The target is a DUF3237 family protein from Actinomycetota. Its binding site combines hydrophobic strand residues with surrounding loops, several of which contain glycine.

Target sequence: MSGSVRHHLCSCETPHGQQCPLLRFHAPTRITNRHARGRRRAMIHGMELTPFATLTLETSSEGLHFLGTTPVGLRIIQEIVGARIEGPRISASLKGAAAADWLAVDAAGVATFDIRMTLVTDDGAILYLRYEGRADWSEGLGKGPIDAAFWFEAGDERYTWLNALLPVGQGRTTAGGAIVYELFQLA

Starting design, a 69-residue minibinder: MKILEYAKEIMKNFLRDNQSDAMEGYNEVKEALLENYGDELSPEEAMQIAIKALEKAREELKKEKEEKQ

Predicted structure:
Amino acid sequence: MSGSVRHHLCSCETPHGQQCPLLRFHAPTRITNRHARGRRRAMIHGMELTPFATLTLETSSEGLHFLGTTPVGLRIIQEIVGARIEGPRISASLKGAAAADWLAVDAAGVATFDIRMTLVTDDGAILYLRYEGRADWSEGLGKGPIDAAFWFEAGDERYTWLNALLPVGQGRTTAGGAIVYELFQLA
Amino acid sequence: MKILEYAKEIMKNFLRDNQSDAMEGYNEVKEALLENYGDELSPEEAMQIAIKALEKAREELKKEKEEKQ
Repeated sequence: MSGSVRHHLCSCETPHGQQCPLLRFHAPTRITNRHARGRRRAMIHGMELTPFATLTLETSSEGLHFLGTTPVGLRIIQEIVGARIEGPRISASLKGAAAADWLAVDAAGVATFDIRMTLVTDDGAILYLRYEGRADWSEGLGKGPIDAAFWFEAGDERYTWLNALLPVGQGRTTAGGAIVYELFQLA
Repeated sequence: MKILEYAKEIMKNFLRDNQSDAMEGYNEVKEALLENYGDELSPEEAMQIAIKALEKAREELKKEKEEKQ
């Protein structure tokens, strides 16, 4: 991976004889002198970011709804059909069906994200997770990383330590439409 | 209409090949509309057509699946 993005091609016909505008996302591989990402803590003015968890969201094509232009810009609602958070102190999955992303994209291509969901831990605690994010999607929807901040609510005493955290992370879309965030907390 | 039919067919082909990537299908159709019909369409109009194309492509693909059952 990290490699050269494979050629991409799709041939399809258009009314003007143009080639199909299918995706051409390729990445060459490469091994560099960069160390594995996230191995070193970032230190800024005495603050440290330490790894907290990985959050993976699954979406569905049928659950993507465009409202078009509204007072907040292009309003998009993306249903979330699966979620997994996995870290040293938490392992949880989406509970129920009341999860979606309430996206808005303004005229300059700035996307905002507002997501709420219910999670259940592997050992049975019910959690609330909310996050808000921003992305520069001026080059197209999904064409840029998402920076987000995350809020938990837990009533189960095994997880009330989550209530005082404010993790941050950057999300990336993977093949198949999943979104993966690597989450970090202040230490 | 001719432009919408063009956009819908691009979207159908994309969704048939990339089942969970409707957002990228929207990007591809909007780009194609601006490249081929940019003299006739504003970016807002291209957006609206791409959204309609997605809805129609979904309907047609659903019917195709139901007819195979």

All structures and binding effects described here are computed, not measured. Substitutions are always in the binder, and each mutant is made from and compared with the parent, the best design so far.

## M47Q

M47, in helix 3, packs against target L74. Replacing it with glutamine leaves predicted affinity about the same, and the parent stays. The pose shifts, and Q47 keeps the L74 contact while hydrogen bonding to target T69, so this position appears to tolerate an amide.

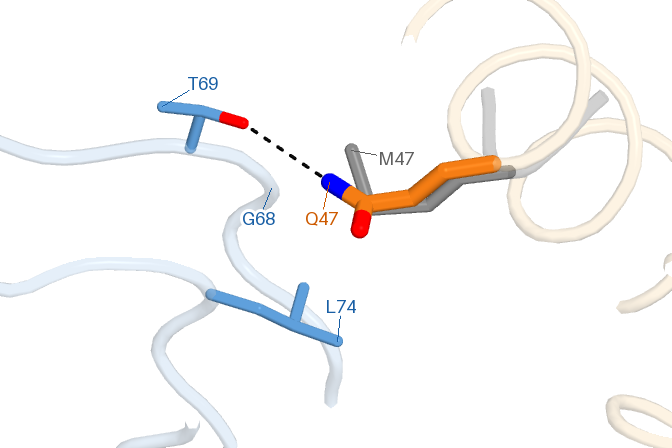
M47Q beside target G68, T69 and L74, with the old side chain gray, the new one orange and target residues blue. These views use one predicted model apiece and draw its polar contacts as dashes; the text goes by what most predictions agree on, which may be fewer bonds.

## S20N, A22G and M23I

Loop residue S20 hydrogen bonds to the backbone of target G176. In helix 2, A22 touches target S61, and M23 lies against target L64, W137 and L141. The calculation rates this mutant level with the parent, which is retained. In a shifted pose, N20 meets target S60, G22 makes little contact and I23 misses W137. New contacts from binder Q19 and D21 may offset the losses.

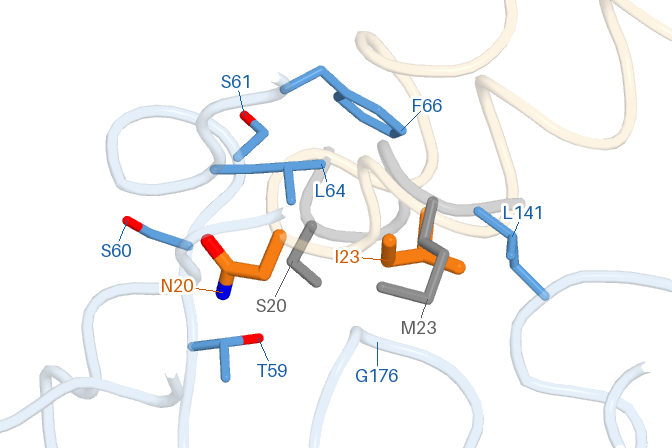
M23I and S20N near target S60, L64, L141 and G176.

## L54F

L54, in helix 3, rests on target F66. With phenylalanine here, the binder is predicted to bind more tightly and becomes the parent. The pose adjusts, F54 reaches target S61 and L64 as well as F66, and the binder's Q19 backbone bonds to S61. The larger ring probably covers hydrophobic surface that leucine leaves open.

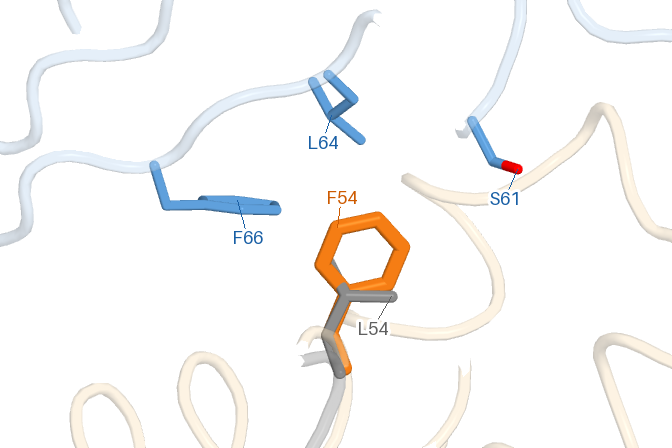
L54F with target S61, L64 and F66.

## N27D and F54Y

N27, in helix 2, touches target G140 and L141 and bonds to the L141 backbone; F54 spans target S61, L64 and F66. Predicted affinity falls sharply, so neither substitution is kept. D27 preserves the old contacts, while Y54 bonds to the S61 backbone but leaves L64. Binder E24 loses its salt bridge to target K143. The added charge or the hydroxyl could be responsible.

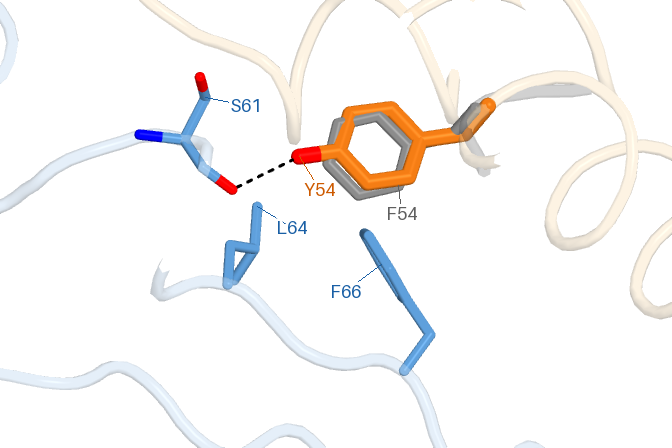
F54Y with target S61, L64 and F66.

## Q19N and N27A

The backbone of loop residue Q19 bonds to target S61, and N27 holds the target loop at G140 and L141. The calculation strongly disfavors this pair. N19 has no stable contact, A27 only grazes L141, and the salt bridge to target K143 disappears. Losing hydrogen bonds on two sides of the site plausibly explains the result.

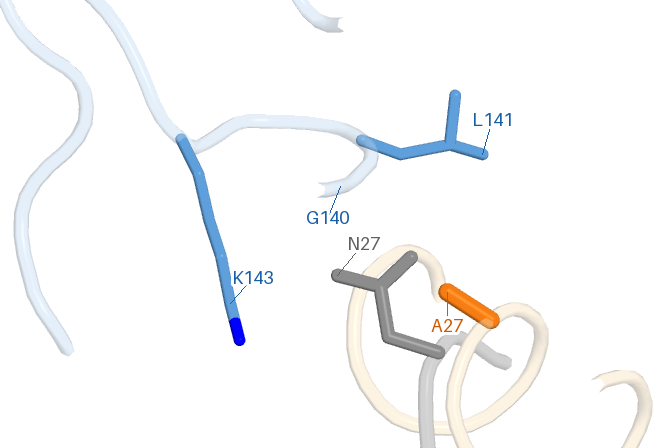
N27A near target G140, L141 and K143.

## A22L, E44K and R58S

A22 touches target S61. In helix 3, E44 bonds to target T69, and R58 to the backbone of target S61, E62 and L64. The mutant is far inferior by the score and is set aside. No reliable pose emerges, so crowding at 22, charge reversal at 44 and lost reach at 58 remain only possible causes.

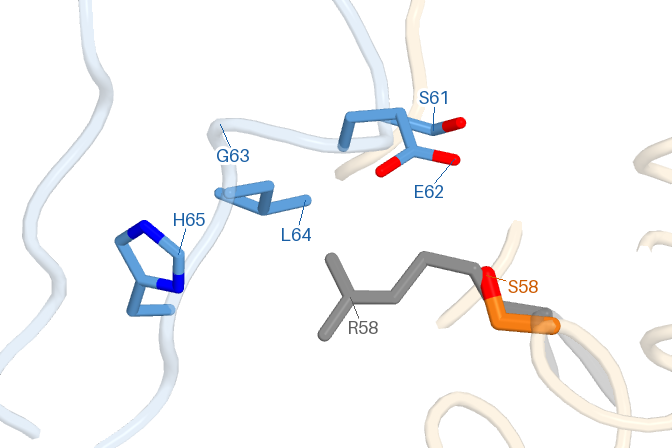
R58S, overlaid on the parent, beside target S61, E62 and L64.

## E44W, M47L and I51L

Along helix 3, E44 bonds to target T69, M47 touches target L74, and I51 meets target F66. Predicted affinity is much lower, and the parent stands. The model again cannot place the binder with confidence, leaving no contacts to explain the loss.

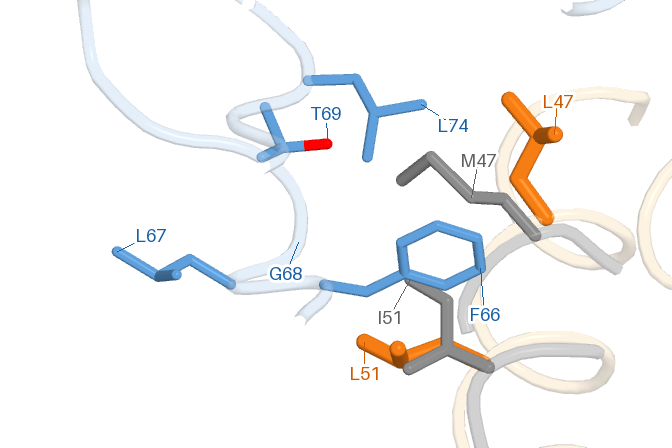
I51L and M47L near target F66, T69 and L74.

## M23F, E24W and M47D

M23 lies against target L64, W137 and L141, E24 pairs with target K143, and M47 touches target L74. This mutant is predicted to bind more weakly and is dropped. F23 adds target I76 and L103 to its neighbors, but W24 and D47 find no steady partner, and binder E44 releases target T69. These losses may outweigh the extra packing.

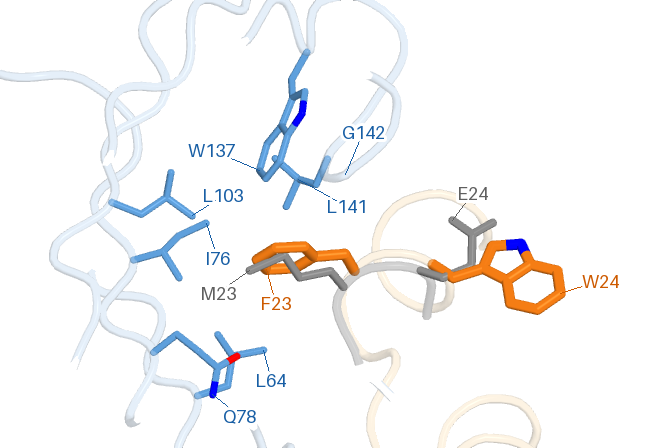
M23F and E24W near target L64, I76, L103, W137 and L141.

## S20N, M47Q and R58K

S20 bonds to target G176, M47 touches target L74, and R58 bonds to the target backbone at S61, E62 and L64. Predicted affinity rises, and all three substitutions enter the parent. N20 forms a backbone bond with target G177, Q47 adds a bond to target T69, and K58 makes only light contact. Binder D21 now bonds to the backbone of G176 and G177. Better pairing of the two loops may explain the gain, though no single substitution can claim it.

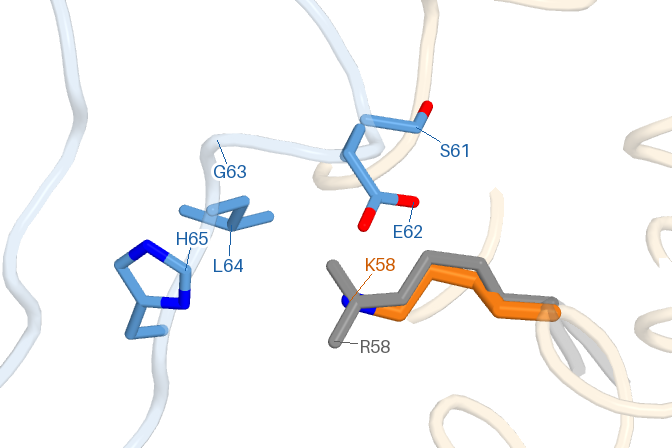
R58K beside target S61, E62 and L64.

## M23I

M23 sits among target L64, W137 and L141. Isoleucine alone is disfavored by the calculation, so methionine stays. I23 loses W137, and binder D21, N27 and F54 each lose a contact. The shorter, branched side chain probably fills this hydrophobic patch less well, a cost that other changes may have masked earlier.

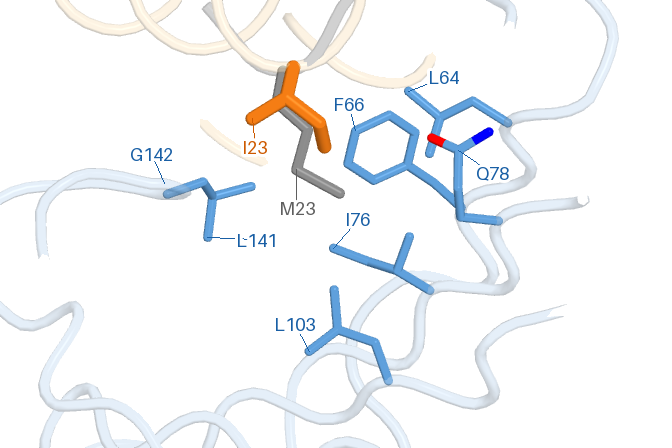
M23I near target L64, I76, L103 and L141.

## E24Q

E24, in helix 2, forms a salt bridge with target K143. Predicted affinity is essentially unchanged with glutamine, and the parent keeps E24. Q24 hydrogen bonds to the same lysine, suggesting that a neutral polar partner suffices.

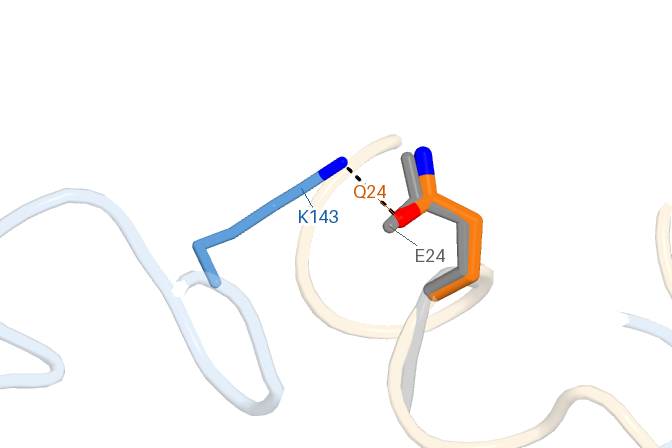
E24Q with target K143.

## D21L, M23I and N27D

D21 touches target A175 and bonds to target G176 and G177; M23 occupies the patch around target W137, and N27 holds target G140 and L141. Predicted affinity falls, and the mutant is discarded. L21, whose side chain cannot hydrogen bond, merely brushes target T173. I23 loses W137, D27 loses G140, and the K143 salt bridge breaks. Since M23I is unfavorable alone, the cost of the other two is uncertain.

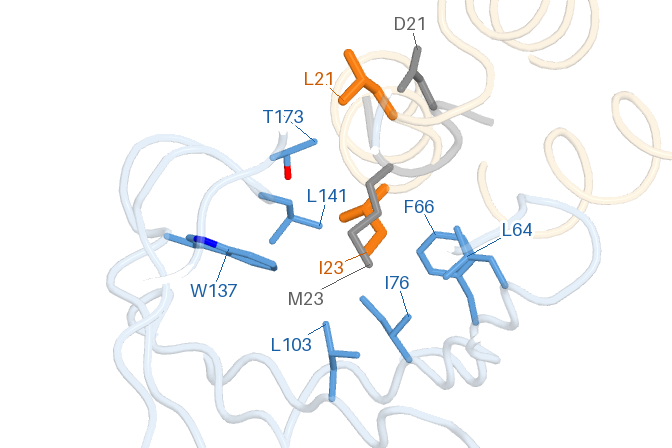
M23I and D21L near target L64, W137, L141 and T173.

## A22L

In the current parent, A22 touches target S61 and L64, and its backbone bonds to S61. The leucine mutant is predicted to bind much more weakly and is not kept. L22 still touches both residues, but its backbone bond is gone, as are those from binder Q19 to S61 and binder D21 to target G177. Its bulk probably props the surfaces apart.

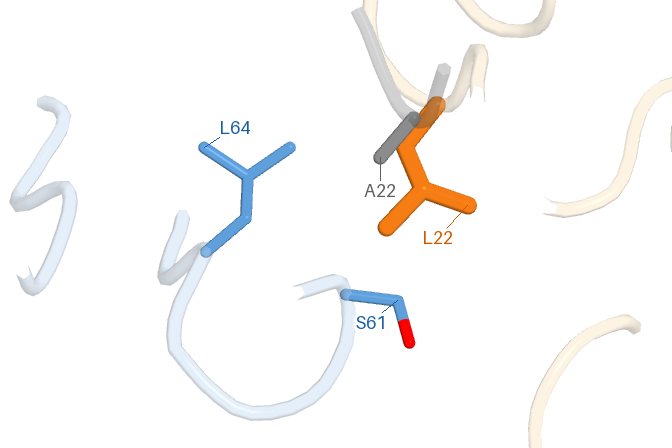
A22L with target S61 and L64.

## Q19P and A22G

Q19 and A22 both bond to target S61 through their backbones, and A22 also touches target L64. The calculation favors this mutant, which becomes the parent. P19 and G22 keep both bonds, and binder K58 gains one to the S61 backbone. Proline may stiffen the loop and glycine may permit a closer approach, but their effects are not separated.

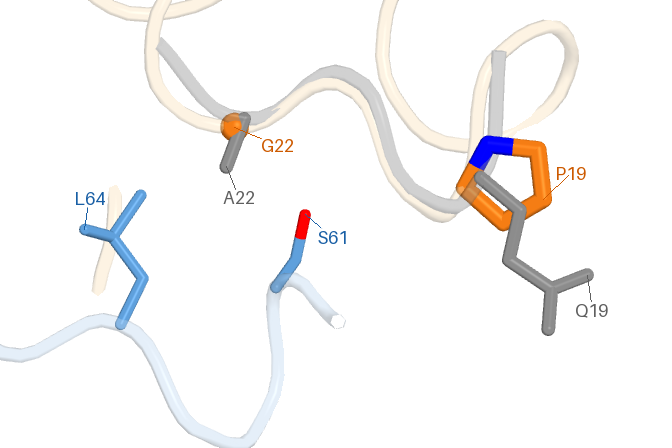
A22G and Q19P with target S61 and L64.

## N20V, G22V and F54L

N20 touches target S60 and G176, G22 bonds to target S61, and F54 spans target S61, L64 and F66. Predicted affinity drops steeply, and the parent is retained. V20 keeps only G176, V22 trades its bond for packing on S61 and L64, and L54 keeps only F66. The result fits the earlier evidence for a small residue at 22 and phenylalanine at 54.

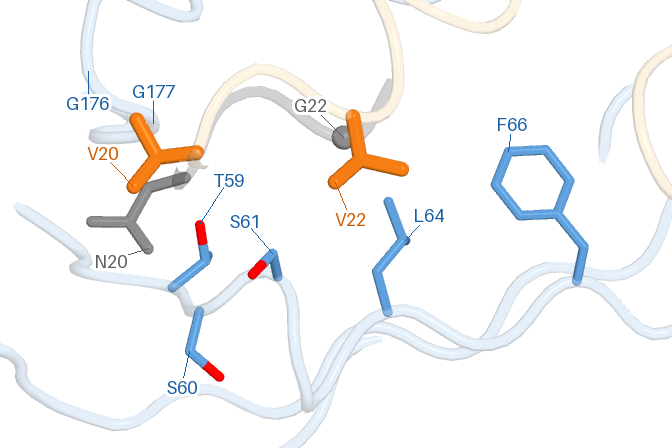
N20V and G22V near target S60, S61, L64 and G176.

## Y26F and F54S

Y26, in helix 2, packs against target F66 and L141, while F54 covers target S61, L64 and F66. This mutant is inferior by the score and goes no further. F26 preserves both contacts, whereas S54 makes no lasting ones, so the missing ring at 54 is the likelier cause.

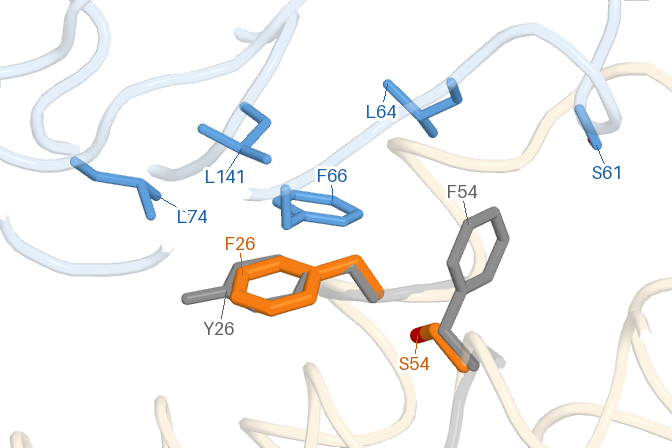
Y26F and F54S near target S61, L64, F66 and L141.

## L15T, D21T and N27F

L15, in helix 1, grazes target S61; D21 bonds to target G176 and G177, and N27 to target L141. Predicted affinity is far lower, so the parent stays. T15 loses contact, while T21 and F27 touch G177 and L141, respectively, without hydrogen bonding. The K143 salt bridge also goes. Packing seems a poor replacement for these polar links.

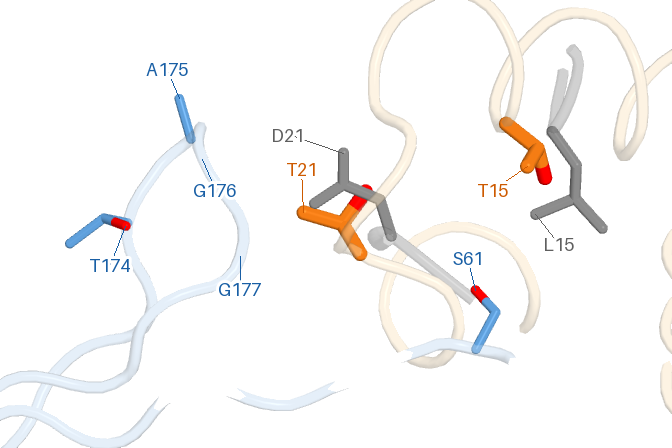
D21T and L15T near target S61, A175, G176 and G177.

## D21F, M23I and Q47E

D21 bonds to target G176 and G177, M23 reaches target W137, and Q47 links target T69 and L74. The mutant is predicted to bind more weakly and is rejected. F21 spreads over the target loop without hydrogen bonds, I23 exchanges W137 for target I76, and E47 adds a bond to the T69 backbone but leaves L74. The lost loop bonds may contribute, though M23I could account for the decline.

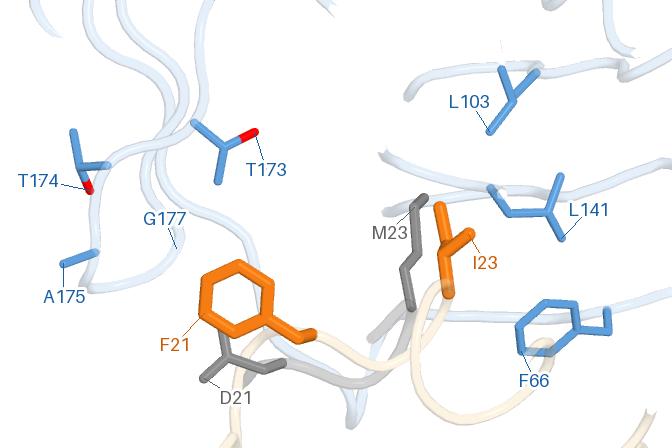
M23I and D21F near target L141, T173, A175 and G177.

## What the target wants

The best design carries Q19P, S20N, A22G, M47Q, L54F and R58K. Its modelled interface is confident, and its predicted affinity is far higher than that of the starting design.

Final sequence: MKILEYAKEIMKNFLRDNPNDGMEGYNEVKEALLENYGDELSPEEAQQIAIKAFEKAKEELKKEKEEKQ

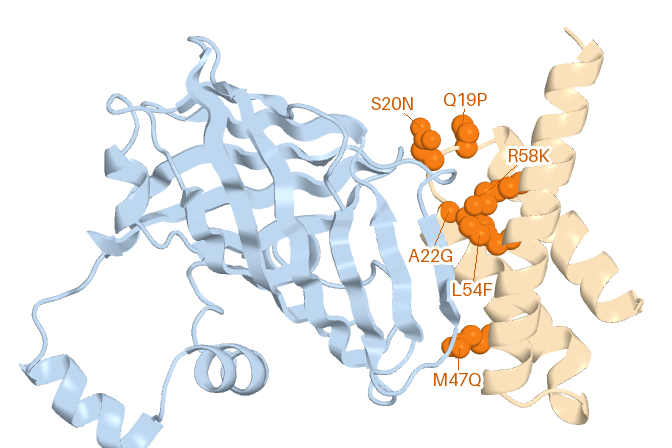
The final complex, with the target pale blue, the binder pale orange and side chains that differ from the start as orange spheres.

The predictions favor a hydrophobic center, with binder M23 against target L64, W137 and L141, and binder F54 over target L64 and F66. Binder Y26 and I51 also cover F66, although neither is tested alone. Position 22 should be alanine or glycine, allowing a close backbone approach to target S61, which binder P19 and K58 also engage.

Around this center, the calculations favor polar partners: binder N20 and D21 at the target's G176 loop, N27 at the target L141 backbone, glutamate or glutamine at 24 for target K143, and E44 and Q47 near target T69. The clearest things to avoid are bulk at 22, isoleucine at 23 and a smaller side chain at 54. With less certainty, since these changes come only in groups, the predictions also argue against replacing D21 or N27.